# Side-chain changes in a nanobody designed against a DUF4258 domain-containing protein

The surface covered by the binder consists of one side of a helix, the neighbouring β-strands and their flanking loops. It mixes aromatic and aliphatic side chains with polar and charged ones. The target is a DUF4258 domain-containing protein from a Candidatus Pacearchaeota archaeon, and the binder is a nanobody (VHH). All structures and effects on binding described here come from computer prediction, not from laboratory measurement.

Target sequence: MKIILTQHVKEQMEERGISEDEIINTIKYPENTRKIDELYYAQKKTAQGTIEVVYEKQSYIKVITVYPL

Starting nanobody sequence: QVQLVESGGGLVQAGGSLRLSCAASGFTFDDYIMYWYRQAPGKEREWVAAINEPVGYTRYADSVKGRFTISRDNAKNTVYLQMNSLKPEDTAVYYCNVRPFGRRYSGASYWGQGTQVTVSA

Backbone model:
Amino acid sequence: MKIILTQHVKEQMEERGISEDEIINTIKYPENTRKIDELYYAQKKTAQGTIEVVYEKQSYIKVITVYPL
Amino acid sequence: QVQLVESGGGLVQAGGSLRLSCAASGFTFDDYIMYWYRQAPGKEREWVAAINEPVGYTRYADSVKGRFTISRDNAKNTVYLQMNSLKPEDTAVYYCNVRPFGRRYSGASYWGQGTQVTVSA
């Protein structure tokens, strides 16, 4: 499954201290996932705390936003 | 307190146009999506259009692509849905929705009361 990180999301990652690997692992191996309308909200605990990744799923995964919880 | 107030609905002939407005107030979210949804009688509510803030990226459901345009007037804190080439199938109550993102907002959304759009054949 291809995962797309836009430049906007990469800026959010840098600002919020979240790595690409953490995003990928959260999407692939979430501890909690909810679907609300067209969006998936996946959560996973990392070494620095729990993060939430919000993404769309089509033929590829487009990450909308990511933030620490 | 988040407030969303829709306006601009009404009765229009097929092929006609309407512009819906959603006046938003009562929040300071940094990262959010403004949506238009619609619900026809006896059907599930469906997504129509979205604009991501602050970036301004827009998205549309396939059924309305090329006919509807979502936009925002930052000075008025208002989101618009310009609806062109209307079809009877577009008949529904149209709802404005804001979905904020962040540690305090996981899955949260706020809805307006809706505005009726009726498209006659």
């Amino acid at each position: 499954m291809k995962i797309i990180l836009t430049q906007h999301v990469k800026e959010q990652m840098e600002e919020r201290g979240i790595s690409e690997d953490e995003i990928i692992n959260t999407i692939k191996y979430p501890e909690n996932t909810r679907k609300i309308d067209e969006l998936y909200y996946a959560q996973k605990k990392t070494a620095q705390g729990t993060i939430e990744v919000v993404y769309e799923k089509q033929s590829y995964i487009k990450v909308i936003t990511v933030y620490p919880l | 307190q988040v407030q969303l107030v829709e306006s601009g609905g009404g009765l229009v002939q097929a092929g006609g146009s309407l512009r819906l407005s959603c006046a938003a107030s009562g929040f300071t979210f940094d990262d959010y999506i403004m949506y238009w949804y619609r619900q026809a009688p006896g059907k599930e509510r469906e997504w129509v259009a979205a604009i991501n803030e602050p970036v301004g990226y827009t998205r549309y459901a396939d059924s309305v692509k090329g006919r509807f345009t979502i936009s925002r007037d930052n000075a008025k804190n208002t989101v618009y849905l310009q609806m062109n080439s209307l079809k009877p199938e577009d008949t529904a109550v149209y709802y404005c929705n804001v979905r904020p993102f962040g540690r305090r907002y996981s899955g949260a959304s706020y809805w307006g009361q809706g505005t009726q759009v009726t498209v006659s054949a």

Residues are numbered sequentially along each chain, not by an antibody scheme. At the start, binder D31 in CDR1 hydrogen bonds to target Q12 and T65. In CDR2, V55 rests against target H8, Y57 hydrogen bonds to target K62, and R59 forms a salt bridge with target E56. In CDR3, F101 lies against target L39, Y41, V54, I64, T65 and Y67. The binder's Y35, Y37 and R99 meet the acidic target pair D37 and E38. Each candidate is made from, and compared with, the parent sequence, meaning the best design up to that point.

(1) G107R, in CDR3, is predicted to bind more weakly. The glycine only grazes target R34, I36 and Y41, and with arginine there is no reliable binding pose. A long, positive side chain may be hard to fit near target R34, although losing the flexibility of glycine could also matter. The change is dropped.

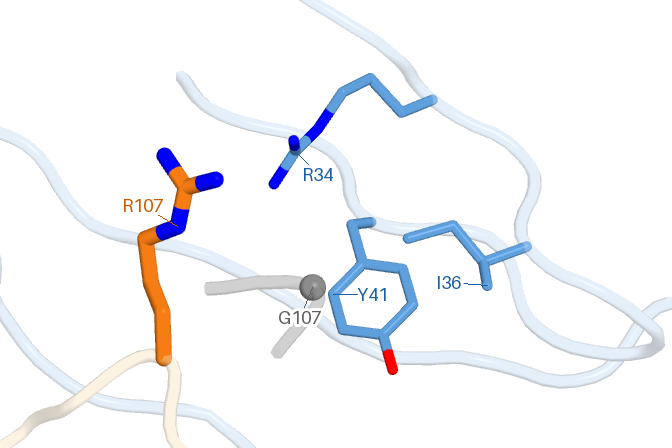
G107R, laid onto the parent's pose near target R34, I36 and Y41, with the old side chain in gray, the new one in orange and target residues in blue. Here and below, any dashes link polar atoms that lie close in one sampled model; the discussion ignores those that don't recur across predictions.

(2) D31A, in CDR1, ranks lower. The aspartate hydrogen bonds to target Q12 on the helix and T65 on a strand, whereas the alanine variant has no dependable pose. A methyl group cannot make these bonds, which suggests that they help to locate the binder. D31 stays.

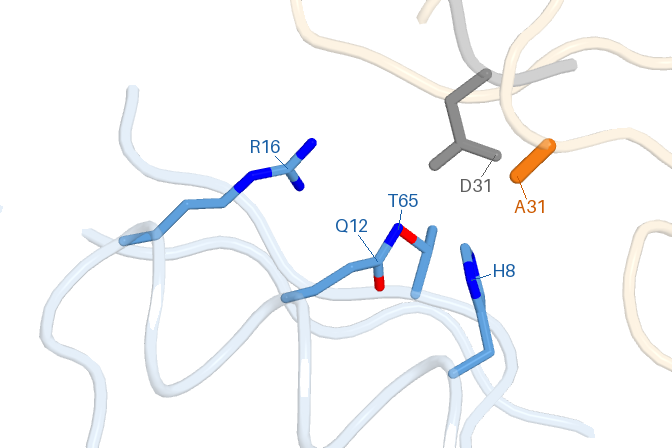
D31A with target H8, Q12, R16 and T65.

(3) N52Y, in CDR2, is predicted to bind much more tightly. The asparagine scarcely reaches target I64, while the tyrosine packs against it and hydrogen bonds to target H8. The pose shifts: binder V55 gains contact with target T6 and a backbone hydrogen bond to K62, and binder Y35 settles against target D37. Among the losses are the hydrogen bonds from binder D31 to target Q12 and from binder Y57 to target K62. Tyrosine probably suits this site because it offers a ring to the hydrophobic strand residue and a hydroxyl to the helix. This candidate becomes the parent sequence.

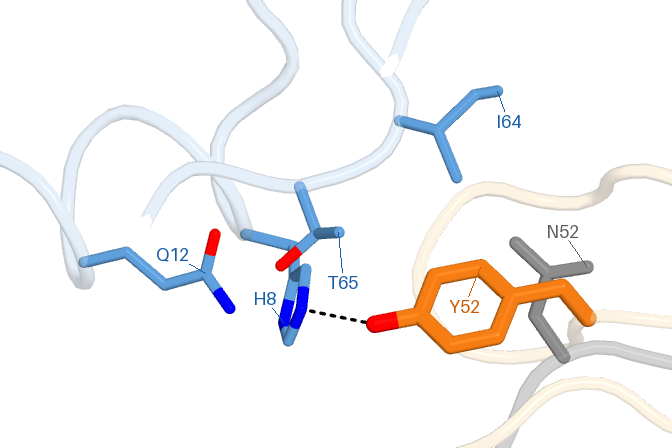
N52Y with target H8, Q12, I64 and T65.

(4) Y57H, also in CDR2, is expected to hurt binding. In the parent sequence the tyrosine lies across target L39, E56 and I64, and the histidine trades this packing for a hydrogen bond to target K62. The pose moves, adding hydrogen bonds from binder D31 to target H8 and Q12 but removing several contacts with target D37 and E38. The new polar contacts apparently do not make up for what the larger ring provides, and Y57 is kept.

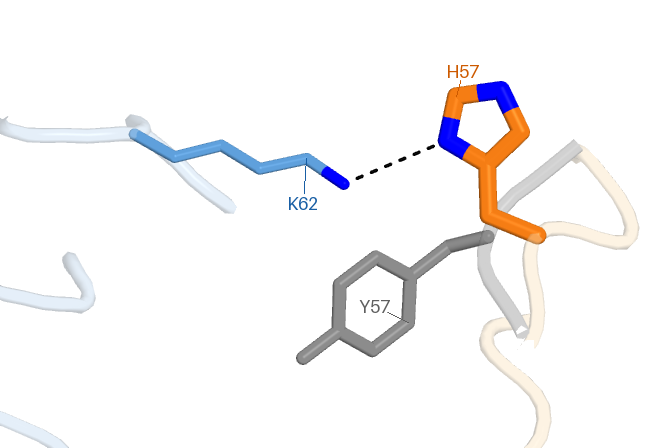
Y57H near target K62, with the old binder laid onto the new pose.

(5) Y52F is predicted to bind far worse. Phenylalanine retains the ring that lies against target I64 but lacks the hydroxyl that bonds to target H8, and no convincing pose emerges. Since the hydroxyl is the only difference, it appears central to the value of tyrosine here.

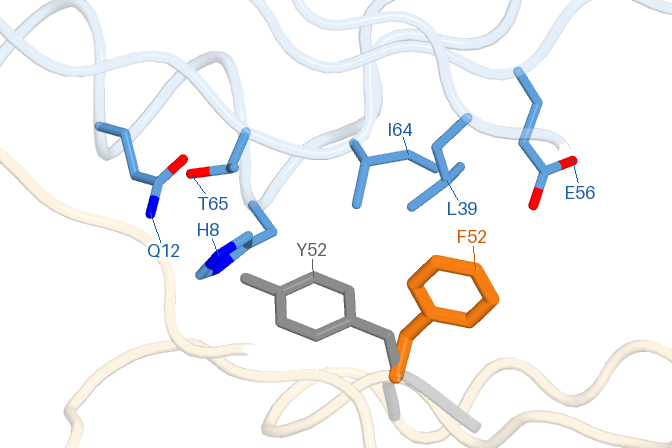
Y52F with target H8, Q12, L39, E56, I64 and T65.

(6) F101L, in CDR3, is expected to be a much weaker binder. The phenylalanine sits against target Y41, V54, I64, T65 and Y67, while leucine keeps only Y41 and T65. Hydrophobic character alone seems insufficient, and the broad ring is probably needed to span this patch. The parent sequence is unchanged.

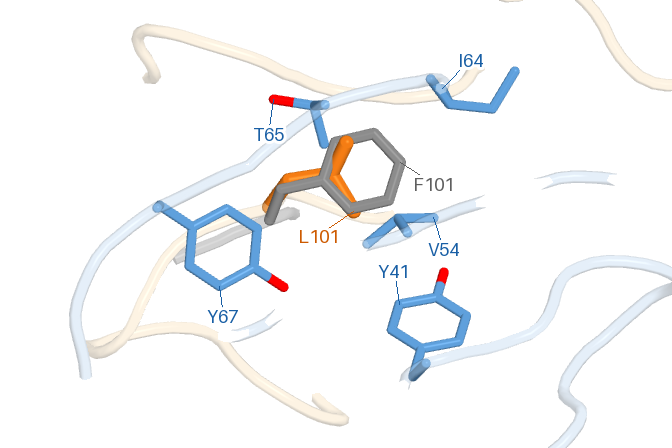
F101L with target Y41, V54, I64, T65 and Y67.

(7) T58E in CDR2 and R103G in CDR3 together rank higher. Neither residue at position 58 makes a lasting contact with the target. The arginine at 103 leans on target L69, whereas glycine only brushes Y67, P68 and L69. Elsewhere, binder D31 recovers its hydrogen bond to target Q12, and framework W47 meets target D37 as binder Y35 loses that packing. Binder R59 also comes close to the like-charged target K62. The restored hydrogen bond may contribute, but the gain cannot be assigned to either change. Both are carried forward.

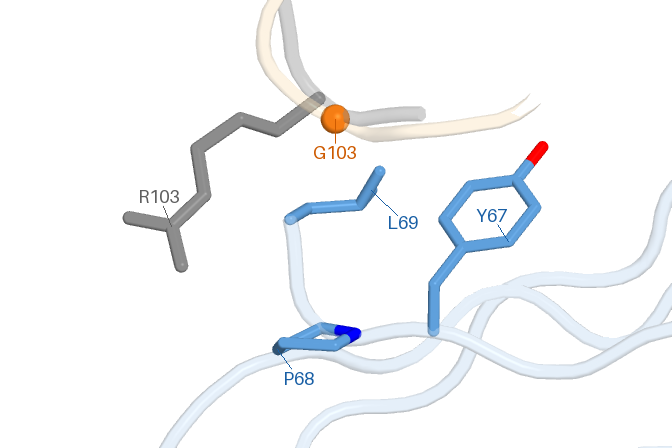
R103G with target Y67, P68 and L69.

(8) G56A, in CDR2, is predicted to bind about as well as the parent sequence. Glycine and alanine both make only marginal contact with target K62, so the added methyl seems to be tolerated without finding anything to pack against. The glycine is retained.

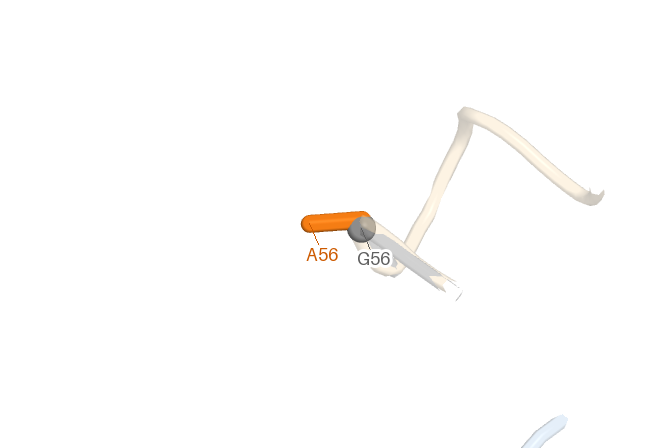
G56A, with no target residue close enough to be drawn.

(9) V55Y, in CDR2, ranks far lower. The valine nestles among target T6, H8, K62 and I64 and makes a backbone hydrogen bond to K62. Tyrosine touches the same residues but loses that bond. Nearby, binder Y57 leaves target L39 and gains hydrogen bonds to target E38 and E56. The larger ring probably keeps the loop from seating closely against the strand, and V55 stays.

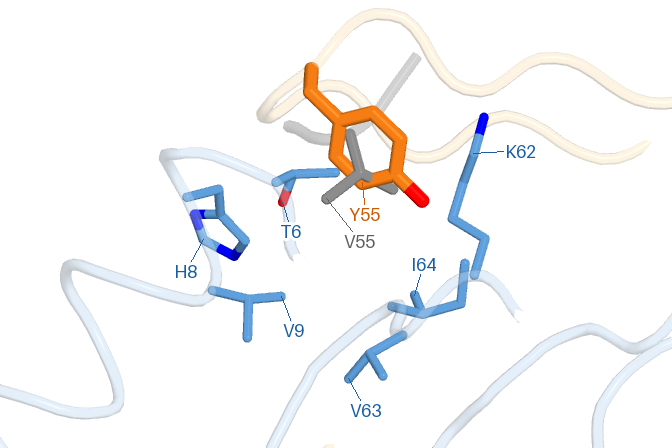
V55Y with target T6, H8, V9, K62, V63 and I64.

(10) Y52I is predicted to bind much more weakly. Isoleucine has neither the reach of tyrosine nor a group that can hydrogen bond to target H8, and the variant cannot be placed on the target with confidence. As with phenylalanine, a purely nonpolar side chain appears inadequate, despite the neighbouring target I64.

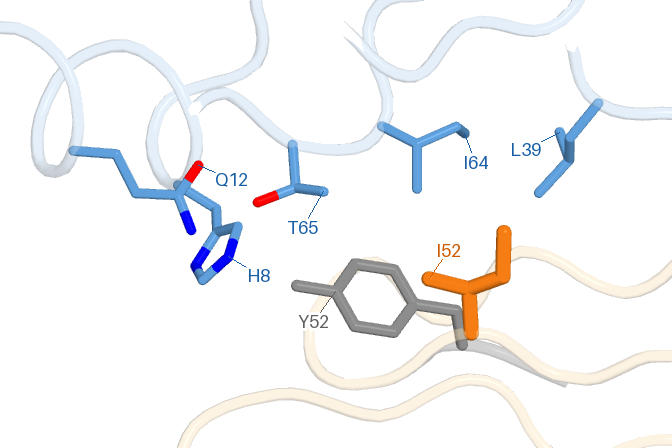
Y52I, laid onto the parent's pose near target H8, Q12, L39, I64 and T65.

(11) G103K leaves the ranking essentially unchanged. The lysine restores the packing against target L69 that arginine makes in the starting design. This contact seems to bring no net benefit, and the parent sequence keeps its glycine.

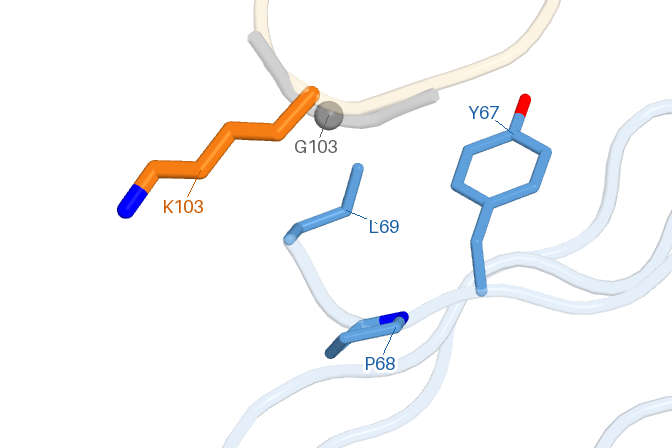
G103K with target Y67, P68 and L69.

(12) Y35N, in CDR1, is expected to help binding. The tyrosine by now only skims target I36, D37, L39 and Y41, and the asparagine has just a faint contact with D37. Some distance away, binder R59 gains a hydrogen bond to target Y60. Removing a bulky, little-used ring may let the binder settle better, though the local contacts do not explain the gain. This candidate is the new parent sequence.

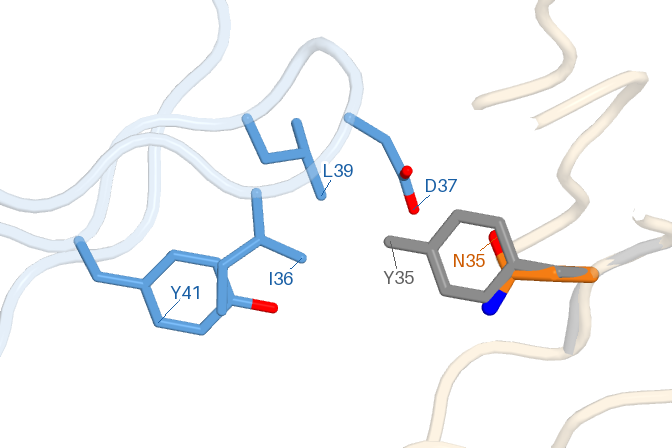
Y35N with target I36, D37, L39 and Y41.

(13) Y52H and G102M, in CDR2 and CDR3, are together predicted to bind far worse. Histidine keeps neither the bond to target H8 nor the packing on I64, while methionine turns a slight contact with target Y67 into real packing. The pose shifts, and binder R99 gains hydrogen bonds to target Y41 and the backbone of I36. However, binder D31 loses its bond to target T65, and binder Y37 and W47 no longer pack against target D37. The result fits the other replacements of Y52, but an effect of the methionine cannot be excluded. Neither change is kept.

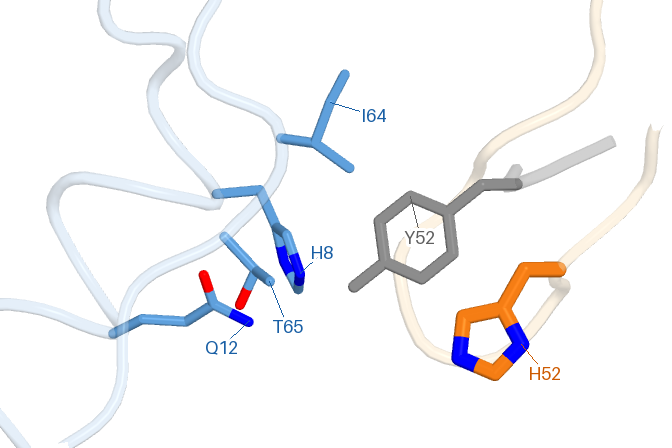
Y52H with target H8, Q12, I64 and T65.

(14) R99N, in CDR3, is expected to be a weaker binder. The arginine, which forms a salt bridge with target D37 in the starting design, now packs against target I36. Asparagine makes no consistent contact, probably because it is too short, so R99 is retained.

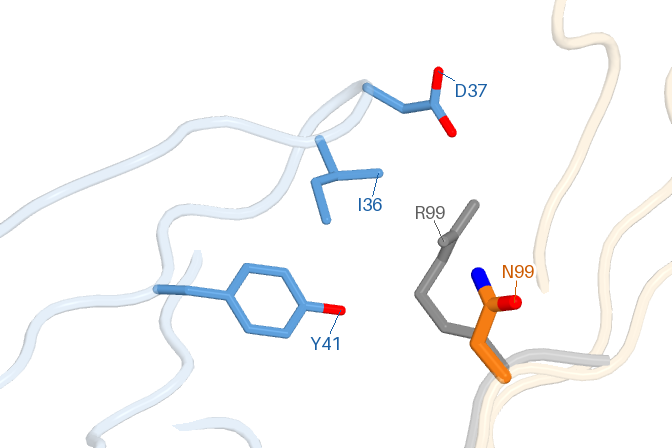
R99N with target I36, D37 and Y41.

(15) G103M ranks lower. Methionine packs against target L69, which glycine scarcely touches. Lysine makes the same contact without a penalty, so the contacts do not account for the difference. One possibility is that this peripheral position accommodates a charged tip more easily than a nonpolar one. Glycine stays.

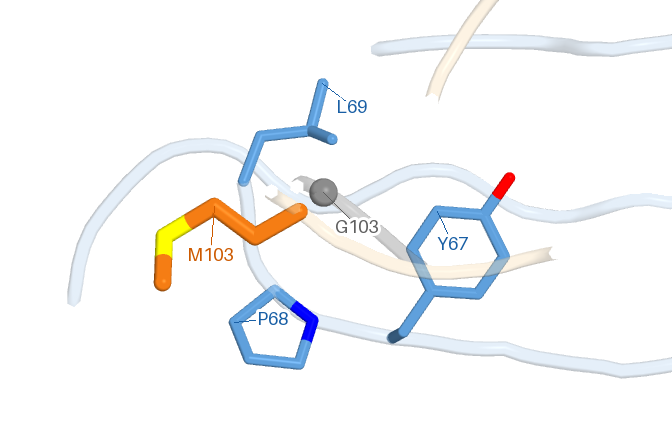
G103M with target Y67, P68 and L69.

(16) F101N and G102K, adjacent in CDR3, are predicted to weaken binding greatly. Asparagine keeps contact with target T65 and Y67 and adds a backbone hydrogen bond to target R16, but gives up Y41, V54 and I64. The lysine only grazes the like-charged R16. Binder Y52 gains contacts with the helix, while the hydrogen bonds from binder D31 to target T65 and from binder R59 to target Y60 disappear. Loss of the ring is a plausible cause, although the two changes are not separated here. Both are dropped.

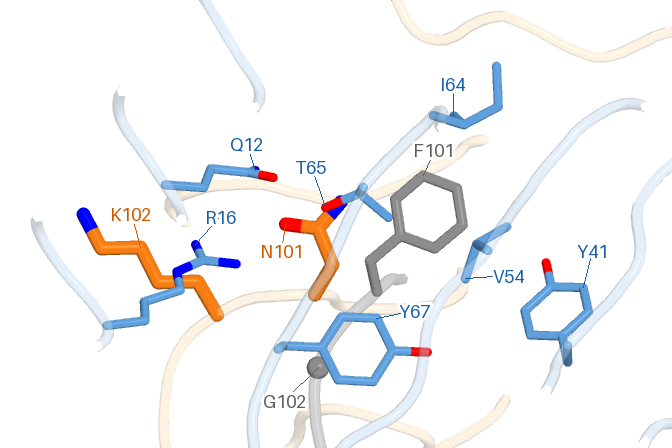
F101N and G102K with target Q12, R16, Y41, V54, I64, T65 and Y67.

(17) F101I also ranks far lower. Isoleucine touches target T65 and Y67 but not Y41, V54 or I64, and binder D31 again loses its bond to T65. Leucine and isoleucine each cover only part of the patch, which supports a need for the size and flat shape of phenylalanine.

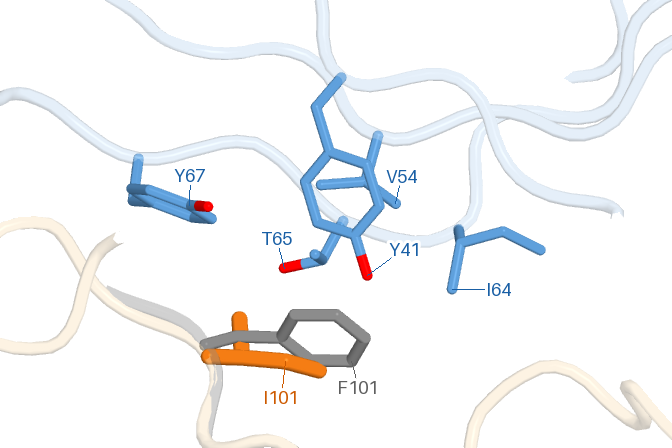
F101I with target Y41, V54, I64, T65 and Y67.

(18) Y57A in CDR2, combined with G102I in CDR3, is expected to hurt binding severely. Alanine removes the ring that covers target L39, E56 and I64, and isoleucine adds a branched side chain where glycine lightly touches target Y67. No trustworthy pose results. The loss is consistent with Y57H, but either change could be responsible, and neither is adopted.

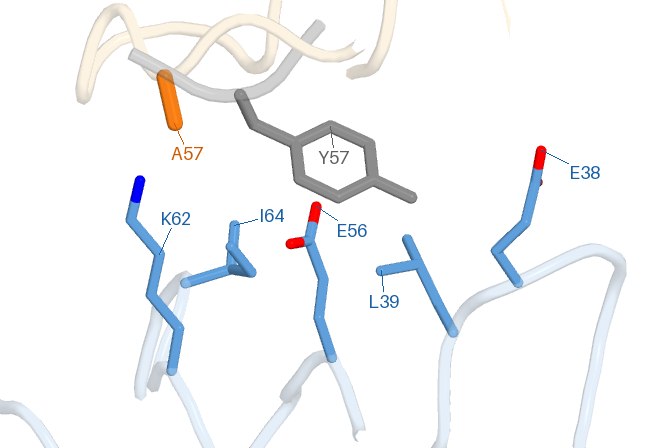
Y57A with target E38, L39, E56, K62 and I64.

The best design overall is candidate 12, which carries Y35N, N52Y, T58E and R103G. It is predicted to bind far better than the starting nanobody, and its interface is modelled with confidence.

Final nanobody sequence: QVQLVESGGGLVQAGGSLRLSCAASGFTFDDYIMNWYRQAPGKEREWVAAIYEPVGYERYADSVKGRFTISRDNAKNTVYLQMNSLKPEDTAVYYCNVRPFGGRYSGASYWGQGTQVTVSA

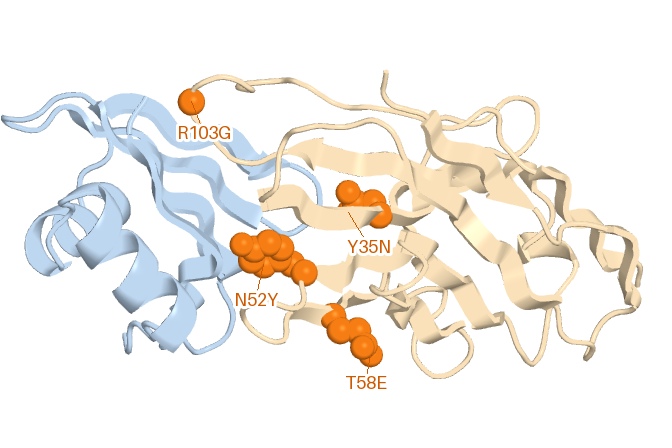
The final complex, with the target in pale blue, the binder in pale orange and the side chains that differ from the start as orange spheres.

On this target, the predictions favor aromatic cover of the strands around I64, anchored by hydrogen bonds to the helix. At binder position 101 they favor phenylalanine, spanning target Y41, V54, I64, T65 and Y67. At 52 they favor tyrosine, which packs on target I64 and bonds to H8, and at 57 another tyrosine, lying over target L39, E56 and I64. Position 55 suits a compact valine that allows the backbone bond to target K62, and position 31 suits an aspartate bonded to target Q12 and T65. Around this core, binder R99 reaches target I36, binder R59 engages target E56 and Y60, and framework Y37 and W47 lie against the target's D37–E38 loop. Asparagine is preferred to tyrosine at binder position 35.

The predictions disfavor smaller side chains at binder positions 31, 57, 99 and 101, purely nonpolar ones at 52, a large ring at 55 and arginine at 107. Extra contact with target L69 from position 103 brings no predicted gain. Glycine is the cautious choice at 102, where replacements appear only alongside other changes.